# Side chain by side chain: a minibinder for a redoxin protein

The starting design is a helical minibinder of 90 residues, set against a redoxin domain-containing protein from a Thermoleophilia bacterium. Its third helix lies across the target's loops, while its fourth rests along a target helix. Nothing here is measured: all structures and outcomes come from computational prediction.

Target sequence: MALTVGDKAPDFTLKSNAQEEVTLSQELTKGPVVLAFFPLAFSGVCTKQFTDMGRDVDAWSENGARVFGVSVDHAYSLDAFAKSVGAEGITFLSDFQPRGEVAKKYGVFLDGPGITTRAMFVIDQGGKITHAEAMDAPPDMPDVEAARAAACAL

Starting binder: MSEREKKIEAFLEDLKEVKDAKKIGEALIVFFENVGDEEDVDFYERHADHYEKMPEENVRLLVAAFLKGYLGYSEEEFEEIYDRMKEILQ

Backbone model:
């Protein structure tokens, strides 16, 4: 069951597309965090979402929020994806090994295909989820603008 | 630029037209046979159809990213994976 507003965001350490470790609790000392879970890099829907979000990254970070895309792709795949969408200011995190471990903690992992659904979470610096939307199926797109508004309200 | 980096660049130039994008899943499986485990191989086999639909430019980015992952391996290991990927994708 996907996490909801008011829940404490589970901590994690994941490798980024730049092959660096990113720990949620450490990032939260610097500002709020936006997590955008997505099924697989290079799908048409994922490509459009992150191209658009990358174009508008300054709007996302008005309160110092940092945006992360999270999927089960290997970090090398995410590095290639980041280059394909040109998303400066968005860091991609690899939930590859153990497959989907973080997605399971957030309740957005789809066991059958072994990928995540699409989801948006906004997390304040205290580690509390202040916005949560998780789609039932991979073709369904979350309300990205509502997530941005929630990030900007912090 | 190292000799291996020059080989990667030359290979990417040869991939201007990927004749059978369905082979991307197979190329990734070769990579994971050498650095991953059975679960990683299964993941790429299961999602091969996703990778076959990628635009040609994204295929080149993906192949480059994985080959660069081998820059830290022995010369024999790099040459083996480079040759296998070249055979699969051409």
């Amino acid at each position: 069951m996907a996490l909801t507003v008011g829940d404490k965001a589970p901590d994690f350490t994941l490798k980024s597309n730049a092959q660096e470790e990113v720990t949620l609790s450490q990032e939260l000392t610097k500002g709020p965090v936006v997590l955008a879970f997505f099924p697989l890099a290079f799908s048409g829907v994922c490509t459009k979402q992150f191209t658009d979000m990358g174009r508008d990254v300054d709007a996302w970070s008005e309160n110092g929020a940092r945006v992360f895309g999270v999927s089960v792709d290997h970090a090398y795949s995410l590095d290639a994806f980041a280059k394909s969408v040109g998303a400066e200011g968005i860091t991609f995190l690899s939930d590859f090994q153990p497959r989907g471990e973080v997605a399971k903690k957030y309740g957005v992992f789809l066991d059958g295909p072994g990928i995540t659904t699409r989801a948006m979470f906004v997390i304040d610096q205290g580690g509390k989820i202040t916005h949560a939307e998780a789609m039932d199926a991979p073709p369904d797109m979350p309300d990205v603008e509502a997530a941005r508004a929630a990030a900007c309200a912090l | 630029m190292s000799e291996r980096e020059k080989k990667i660049e030359a290979f990417l130039e040869d991939l201007k037209e990927v004749k059978d994008a369905k082979k991307i899943g197979e190329a990734l499986i070769v990579f994971f046979e050498n650095v991953g485990d059975e679960e990683d191989v299964d993941f790429y086999e299961r999602h091969a159809d996703h990778y076959e639909k990628m635009p040609e430019e994204n295929v080149r980015l993906l192949v480059a990213a994985f080959l660069k992952g081998y820059l830290g391996y022995s010369e024999e290991e790099f040459e083996e994976i480079y040759d296998r990927m070249k055979e699969i994708l051409q």

On binder helix 3, D40 pairs with target R99, and F43, H47 and H50 gather around target L40. Binder M54 and N58 meet target F42. Along helix 4, binder L61, L62, A65 and F66 cover target Y76, S77, A80, K83 and S84, while F31 and F32 reach in from helix 2. Each round makes its changes on the running best.

## Round 1: A65I

Would the A65I variant be predicted to bind more weakly than the starting design, or more strongly? Far more weakly.

Binder A65, on helix 4, sits against target Y76. With isoleucine there, the binder can no longer be placed reliably. Alanine's methyl group probably fits a gap too tight for a branched side chain. The starting design remains the running best.

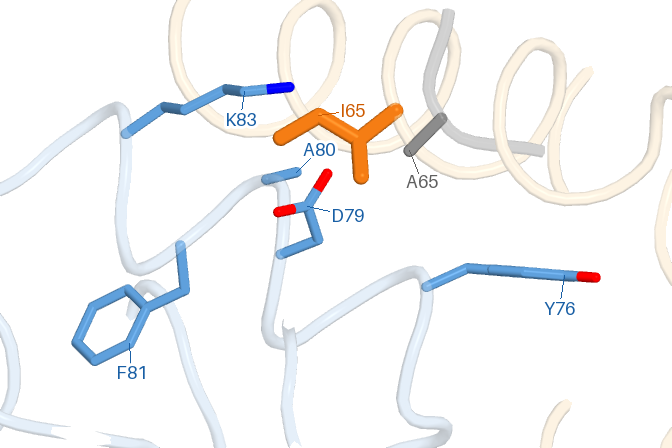
A65I is laid onto the earlier pose near target Y76 and A80, with the old side chain gray, the new one orange and target residues blue. Only one of the repeated predictions is pictured each time, with dashes for its possible hydrogen bonds; the text counts only contacts that most of the models share.

## Round 2: N58Q

Does predicted binding drop with N58Q? Yes, it drops sharply.

Binder N58, on helix 4, touches target F42. Glutamine keeps the amide and adds just one carbon, yet the variant has no dependable position on the target. That suggests length matters here, and N58 stays.

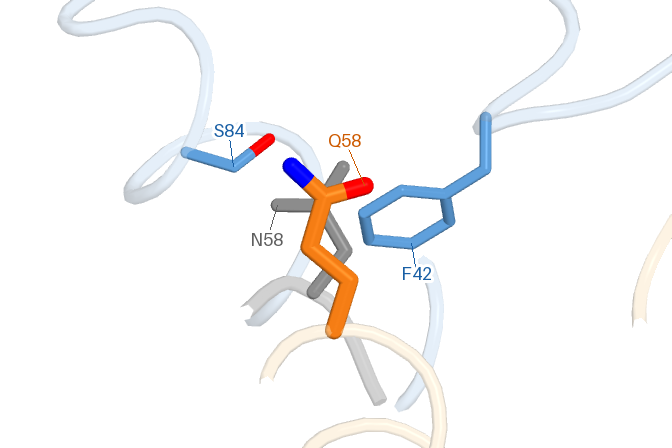
N58Q is shown with target F42 and S84.

## Round 3: F32L and N58I

Do F32L and N58I enhance predicted binding? No, they greatly reduce it.

Binder F32 lies against target H74 and F96, and leucine removes its aromatic ring. Isoleucine replaces the amide beside target F42 with a branched hydrocarbon. The binder's placement becomes uncertain, either change could be responsible, and neither is kept.

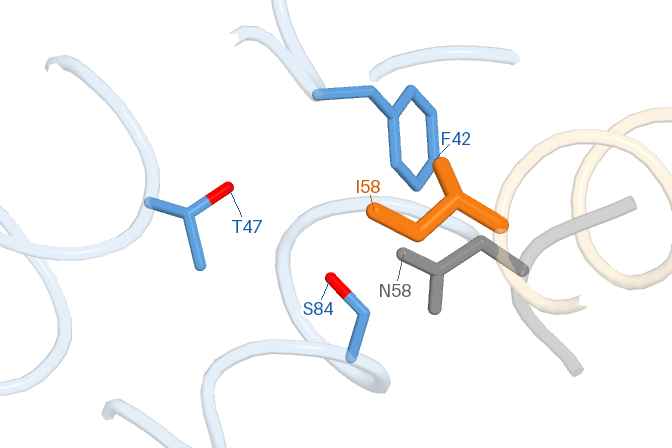
N58I is laid onto the earlier pose beside target F42, T47 and S84.

## Round 4: M54F

Which direction does modelled binding move with M54F? Downward.

Binder M54 reaches target F42 from the loop between helices 3 and 4. Two aromatic rings can pair well, but no clear arrangement emerges for this variant. A rigid ring may fit poorly where a flexible chain can adjust. The running best is unchanged.

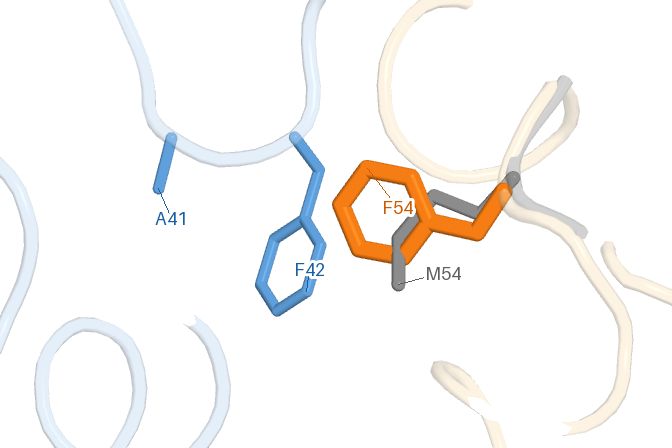
M54F is shown with target A41 and F42.

## Round 5: D40L, R46E and M54L

Would a variant with D40L, R46E and M54L bind more weakly than the running best, or more strongly? Far more strongly, the prediction says.

On helix 3, binder D40 touches target F96, hydrogen bonds to Q97 and forms a salt bridge with R99. Leucine gives up the polar links and lies against the rings of target H74 and F96. R46E trades a hydrogen bond to the backbone of target G112 for its own salt bridge with R99. M54L keeps the contact with target F42.

Elsewhere, binder E39, L62 and Y70 gain contacts with target F96, F42 and Y76, respectively, while binder H47 loses its hydrogen bond to the backbone of target P113.

Plausibly, the aromatic patch gains a nonpolar partner while target R99 still has an acidic one, though no single change can claim the credit. All three carry forward.

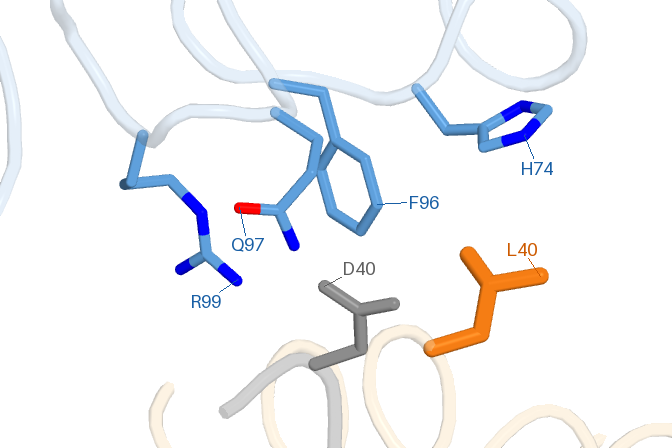
D40L is shown among target H74, F96, Q97 and R99.

## Round 6: L62Q

Does computed binding drop with L62Q? Yes, steeply.

Binder L62, on helix 4, nestles among target F42, S77 and A80. Glutamine leaves the complex poorly defined, perhaps because burying an amide is costly without good hydrogen bond partners. L62 stays.

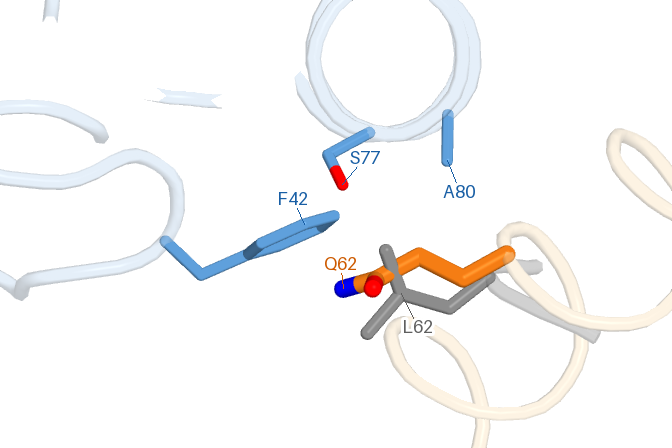
L62Q is laid onto the earlier pose among target F42, S77 and A80.

## Round 7: G36K, H47F and H50F

Are G36K, H47F and H50F expected to enhance binding? No, they are expected to reduce it greatly.

Binder G36 is a loop residue with no steady target contact. On helix 3, both histidines touch target L40, and H50 also meets target S43 and hydrogen bonds to the backbone of A41. Phenylalanine's side chain cannot make that bond, which may explain the loss, but with three changes and no reliable pose the cause stays open. The set is dropped.

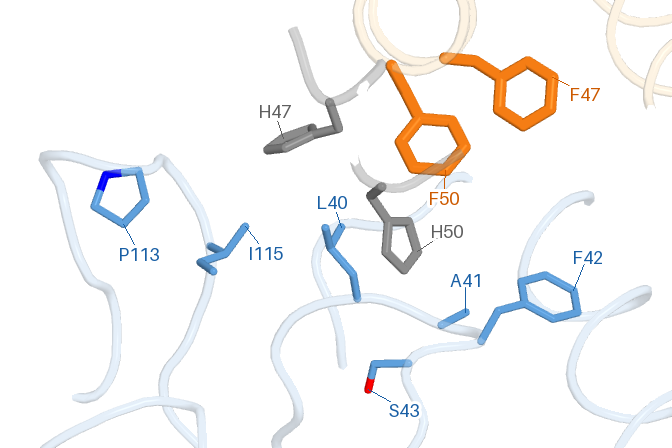
H50F and H47F are laid onto the earlier pose near target L40, A41, S43 and I115.

## Round 8: E33K and H47F

Which way does predicted binding move with E33K and H47F? Upward.

Binder position 33, on helix 2, has no lasting target contact with either charge. At binder position 47, phenylalanine keeps the contact with target L40 and adds I115. A nonpolar ring suits those aliphatic neighbors, making H47F the likelier contributor, though it is not isolated. This also points suspicion in round 7 toward H50F or G36K. E33K and H47F join the running best.

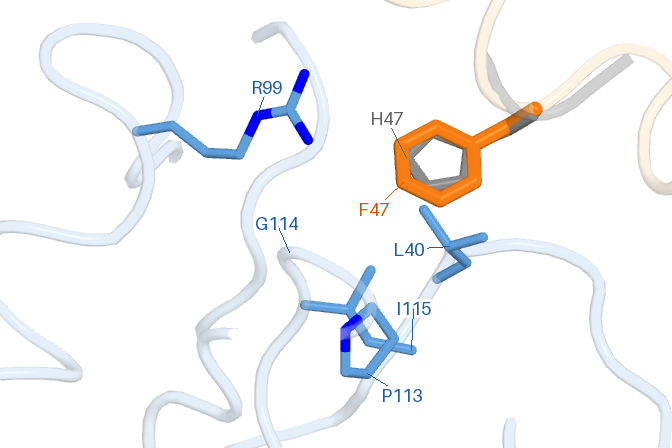
H47F is shown with target L40, P113 and I115.

## Round 9: L61I

Would the L61I variant bind more weakly or more strongly? More weakly, by prediction.

Binder L61, on helix 4, rests on target A80 and S84, and so does isoleucine. The contacts do not explain the loss, although branching nearer the backbone tends to suit a helix less well. Leucine is retained.

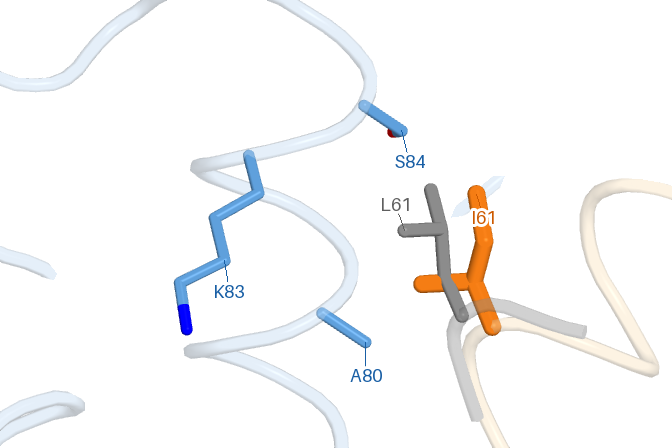
L61I is shown beside target A80, K83 and S84.

## Round 10: E39P and E46P

Does modelled binding drop with E39P and E46P? Yes, it falls a long way.

In the running best, binder E39 touches target F96 and Q97, and binder E46 pairs with target R99. The variant has no trustworthy placement. Prolines remove the charges and interrupt backbone hydrogen bonding, so they may well distort helix 3. Neither is kept.

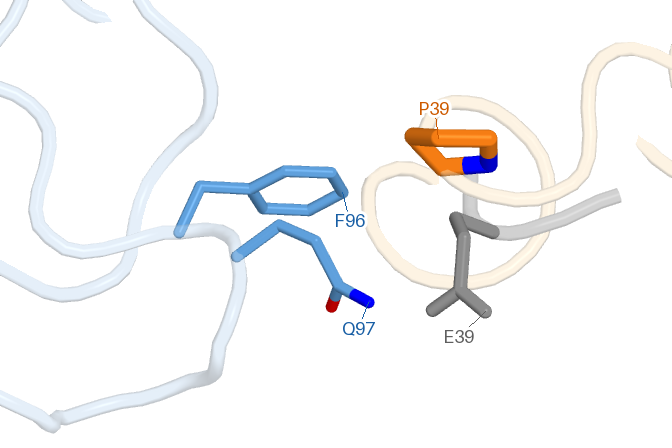
E39P is laid onto the earlier pose near target F96 and Q97.

## Round 11: E39R and N58R

Do E39R and N58R enhance computed binding? No, they reduce it severely.

Long, positive side chains replace the glutamate beside target F96 and Q97 and the asparagine beside target F42, and the pose becomes uncertain. Given round 2, crowding at binder position 58 is a reasonable guess, but the charge reversal could also matter. Both are discarded.

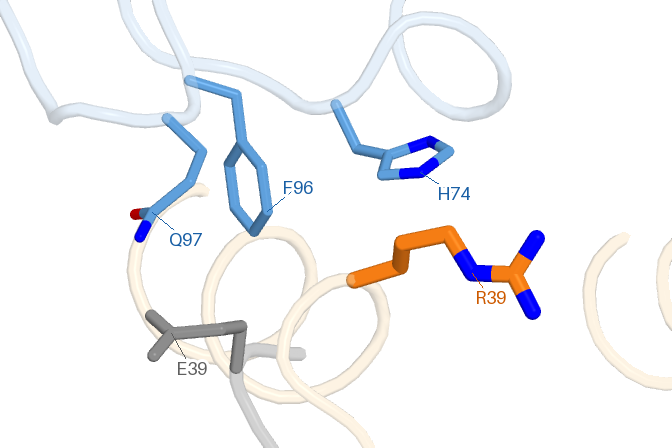
E39R is laid onto the earlier pose near target H74, F96 and Q97.

## Round 12: L61F

Where does predicted binding go with L61F? Far downward.

Leucine touches target A80 and S84, whereas phenylalanine finds no steady partner. The binder shifts, separating its H50 from target S43 and its A65 from target Y76. The ring seems too bulky to sit against the target helix, and L61 stays.

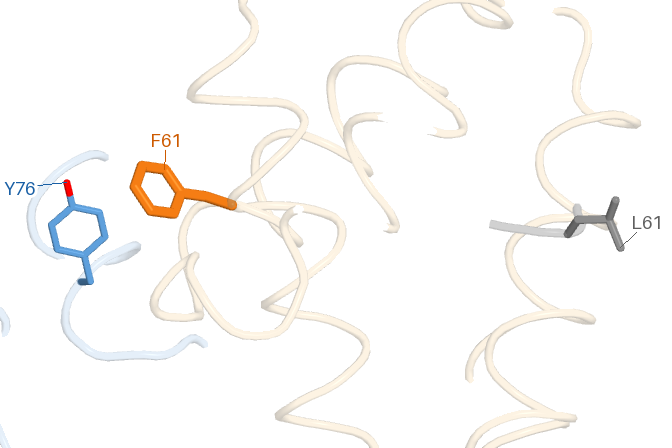
L61F is shown with target Y76, with the old binder laid onto the new pose.

## Round 13: E39Y and E46M

Would E39Y with E46M make binding weaker or stronger? Much weaker, as modelled.

Tyrosine brings a large ring to the position facing target F96 and Q97, and neutral methionine cannot form the salt bridge to target R99. No convincing complex results. The missing charge pair is a plausible cause, though the effects cannot be separated. Neither change carries forward.

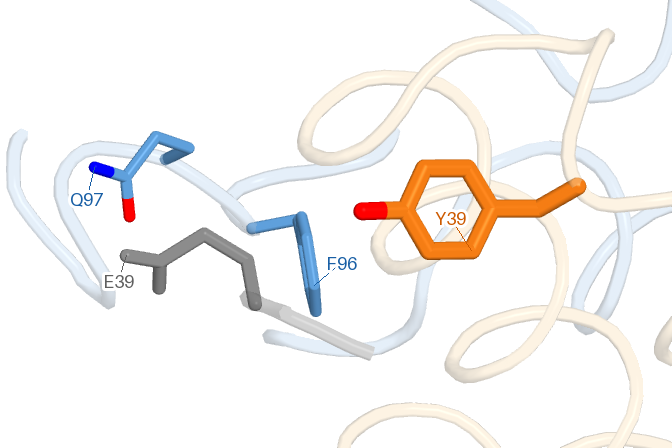
E39Y is laid onto the earlier pose beside target F96 and Q97.

## Round 14: L54G

Is binding expected to drop with L54G? Yes, by a wide margin.

Glycine removes the side chain that meets target F42 and makes the binder's loop more flexible. Either effect could explain why the variant lacks a well-defined position. L54 stays.

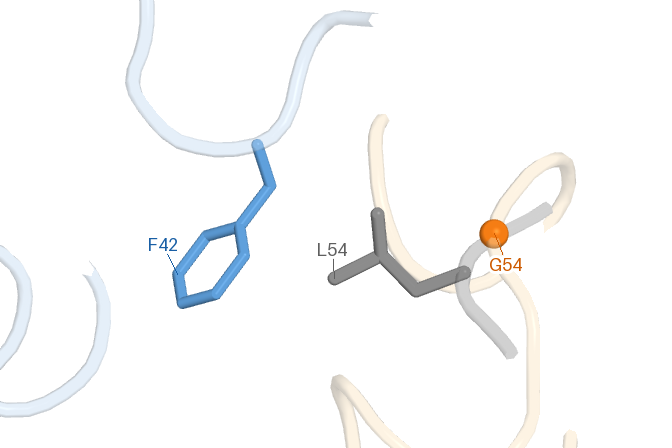
L54G is laid onto the earlier pose next to target F42.

## Round 15: E39T

Does E39T enhance predicted binding? Yes, it does.

Threonine keeps glutamate's contact with target F96 and lets go of Q97. With no new partner, the contacts alone do not explain the gain, but a compact, neutral side chain may sit more comfortably against the ring. E39T enters the running best.

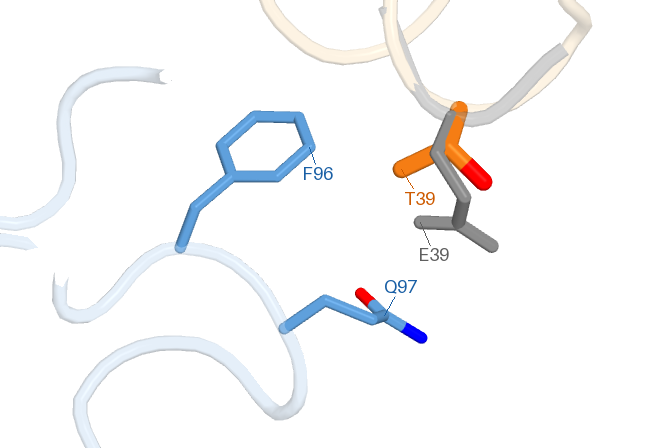
E39T is shown with target F96 and Q97.

## Round 16: Y44H and Y70R

Which direction does computed binding move with Y44H and Y70R? Sharply downward.

In the running best, binder Y44 on helix 3 hydrogen bonds to target S77, and binder Y70 on helix 4 lies against target H74 and Y76. The shorter histidine only grazes S77, and arginine merely brushes Y76. Binder F66 also loses touch with target S77. The tyrosines' reach and broad rings probably help, though their shares are unknown. Both tyrosines stay.

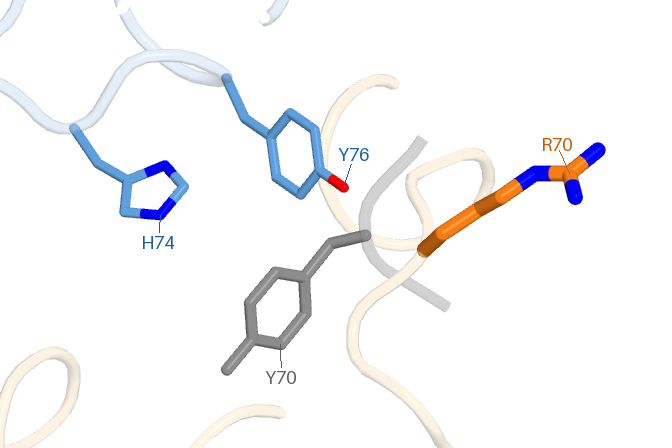
Y70R is shown near target H74 and Y76.

## The resulting design

The overall best is the round 15 design, which carries E33K, E39T, D40L, R46E, H47F and M54L. It is predicted to bind far better than the start, and its interface is modelled with confidence.

Final binder: MSEREKKIEAFLEDLKEVKDAKKIGEALIVFFKNVGDETLVDFYEEFADHYEKLPEENVRLLVAAFLKGYLGYSEEEFEEIYDRMKEILQ

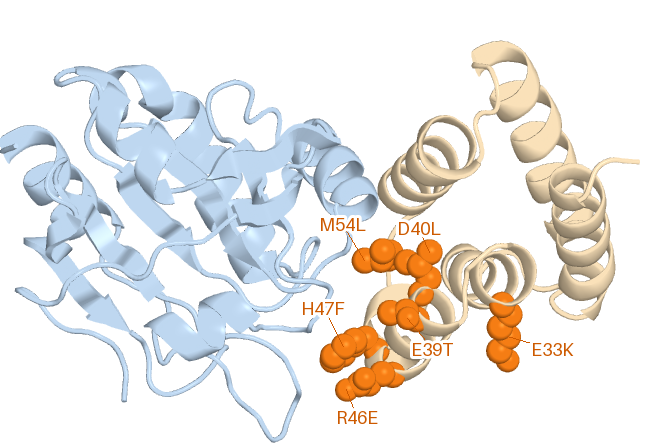
The final complex shows the target in pale blue, the binder in pale orange and the changed side chains as orange spheres.

## What this target wants from a binder

Across the target's loops, the predictions favor nonpolar cover from helix 3: compact T39 and aliphatic L40 on the binder against target F96, and aromatic binder F43 and F47 around target L40. They also favor designs with a few polar links, from binder E46 to target R99, binder H50 to the backbone of target A41, and binder Y44 to target S77. Much of this evidence comes from grouped changes.

Around target F42, the favored binder residues are an aliphatic chain at 54, a short asparagine at 58 and leucine at 62. Along the target helix, they are leucine at 61, a small alanine at 65, and rings at 66 and 70 beside target H74 and Y76.

The predictions argue against extra bulk at binder positions 58, 61 and 65, isoleucine at 61, a polar side chain at 62, phenylalanine or glycine at 54, and prolines in helix 3. Nonpolar contact appears to help only where the side chain's size and shape fit.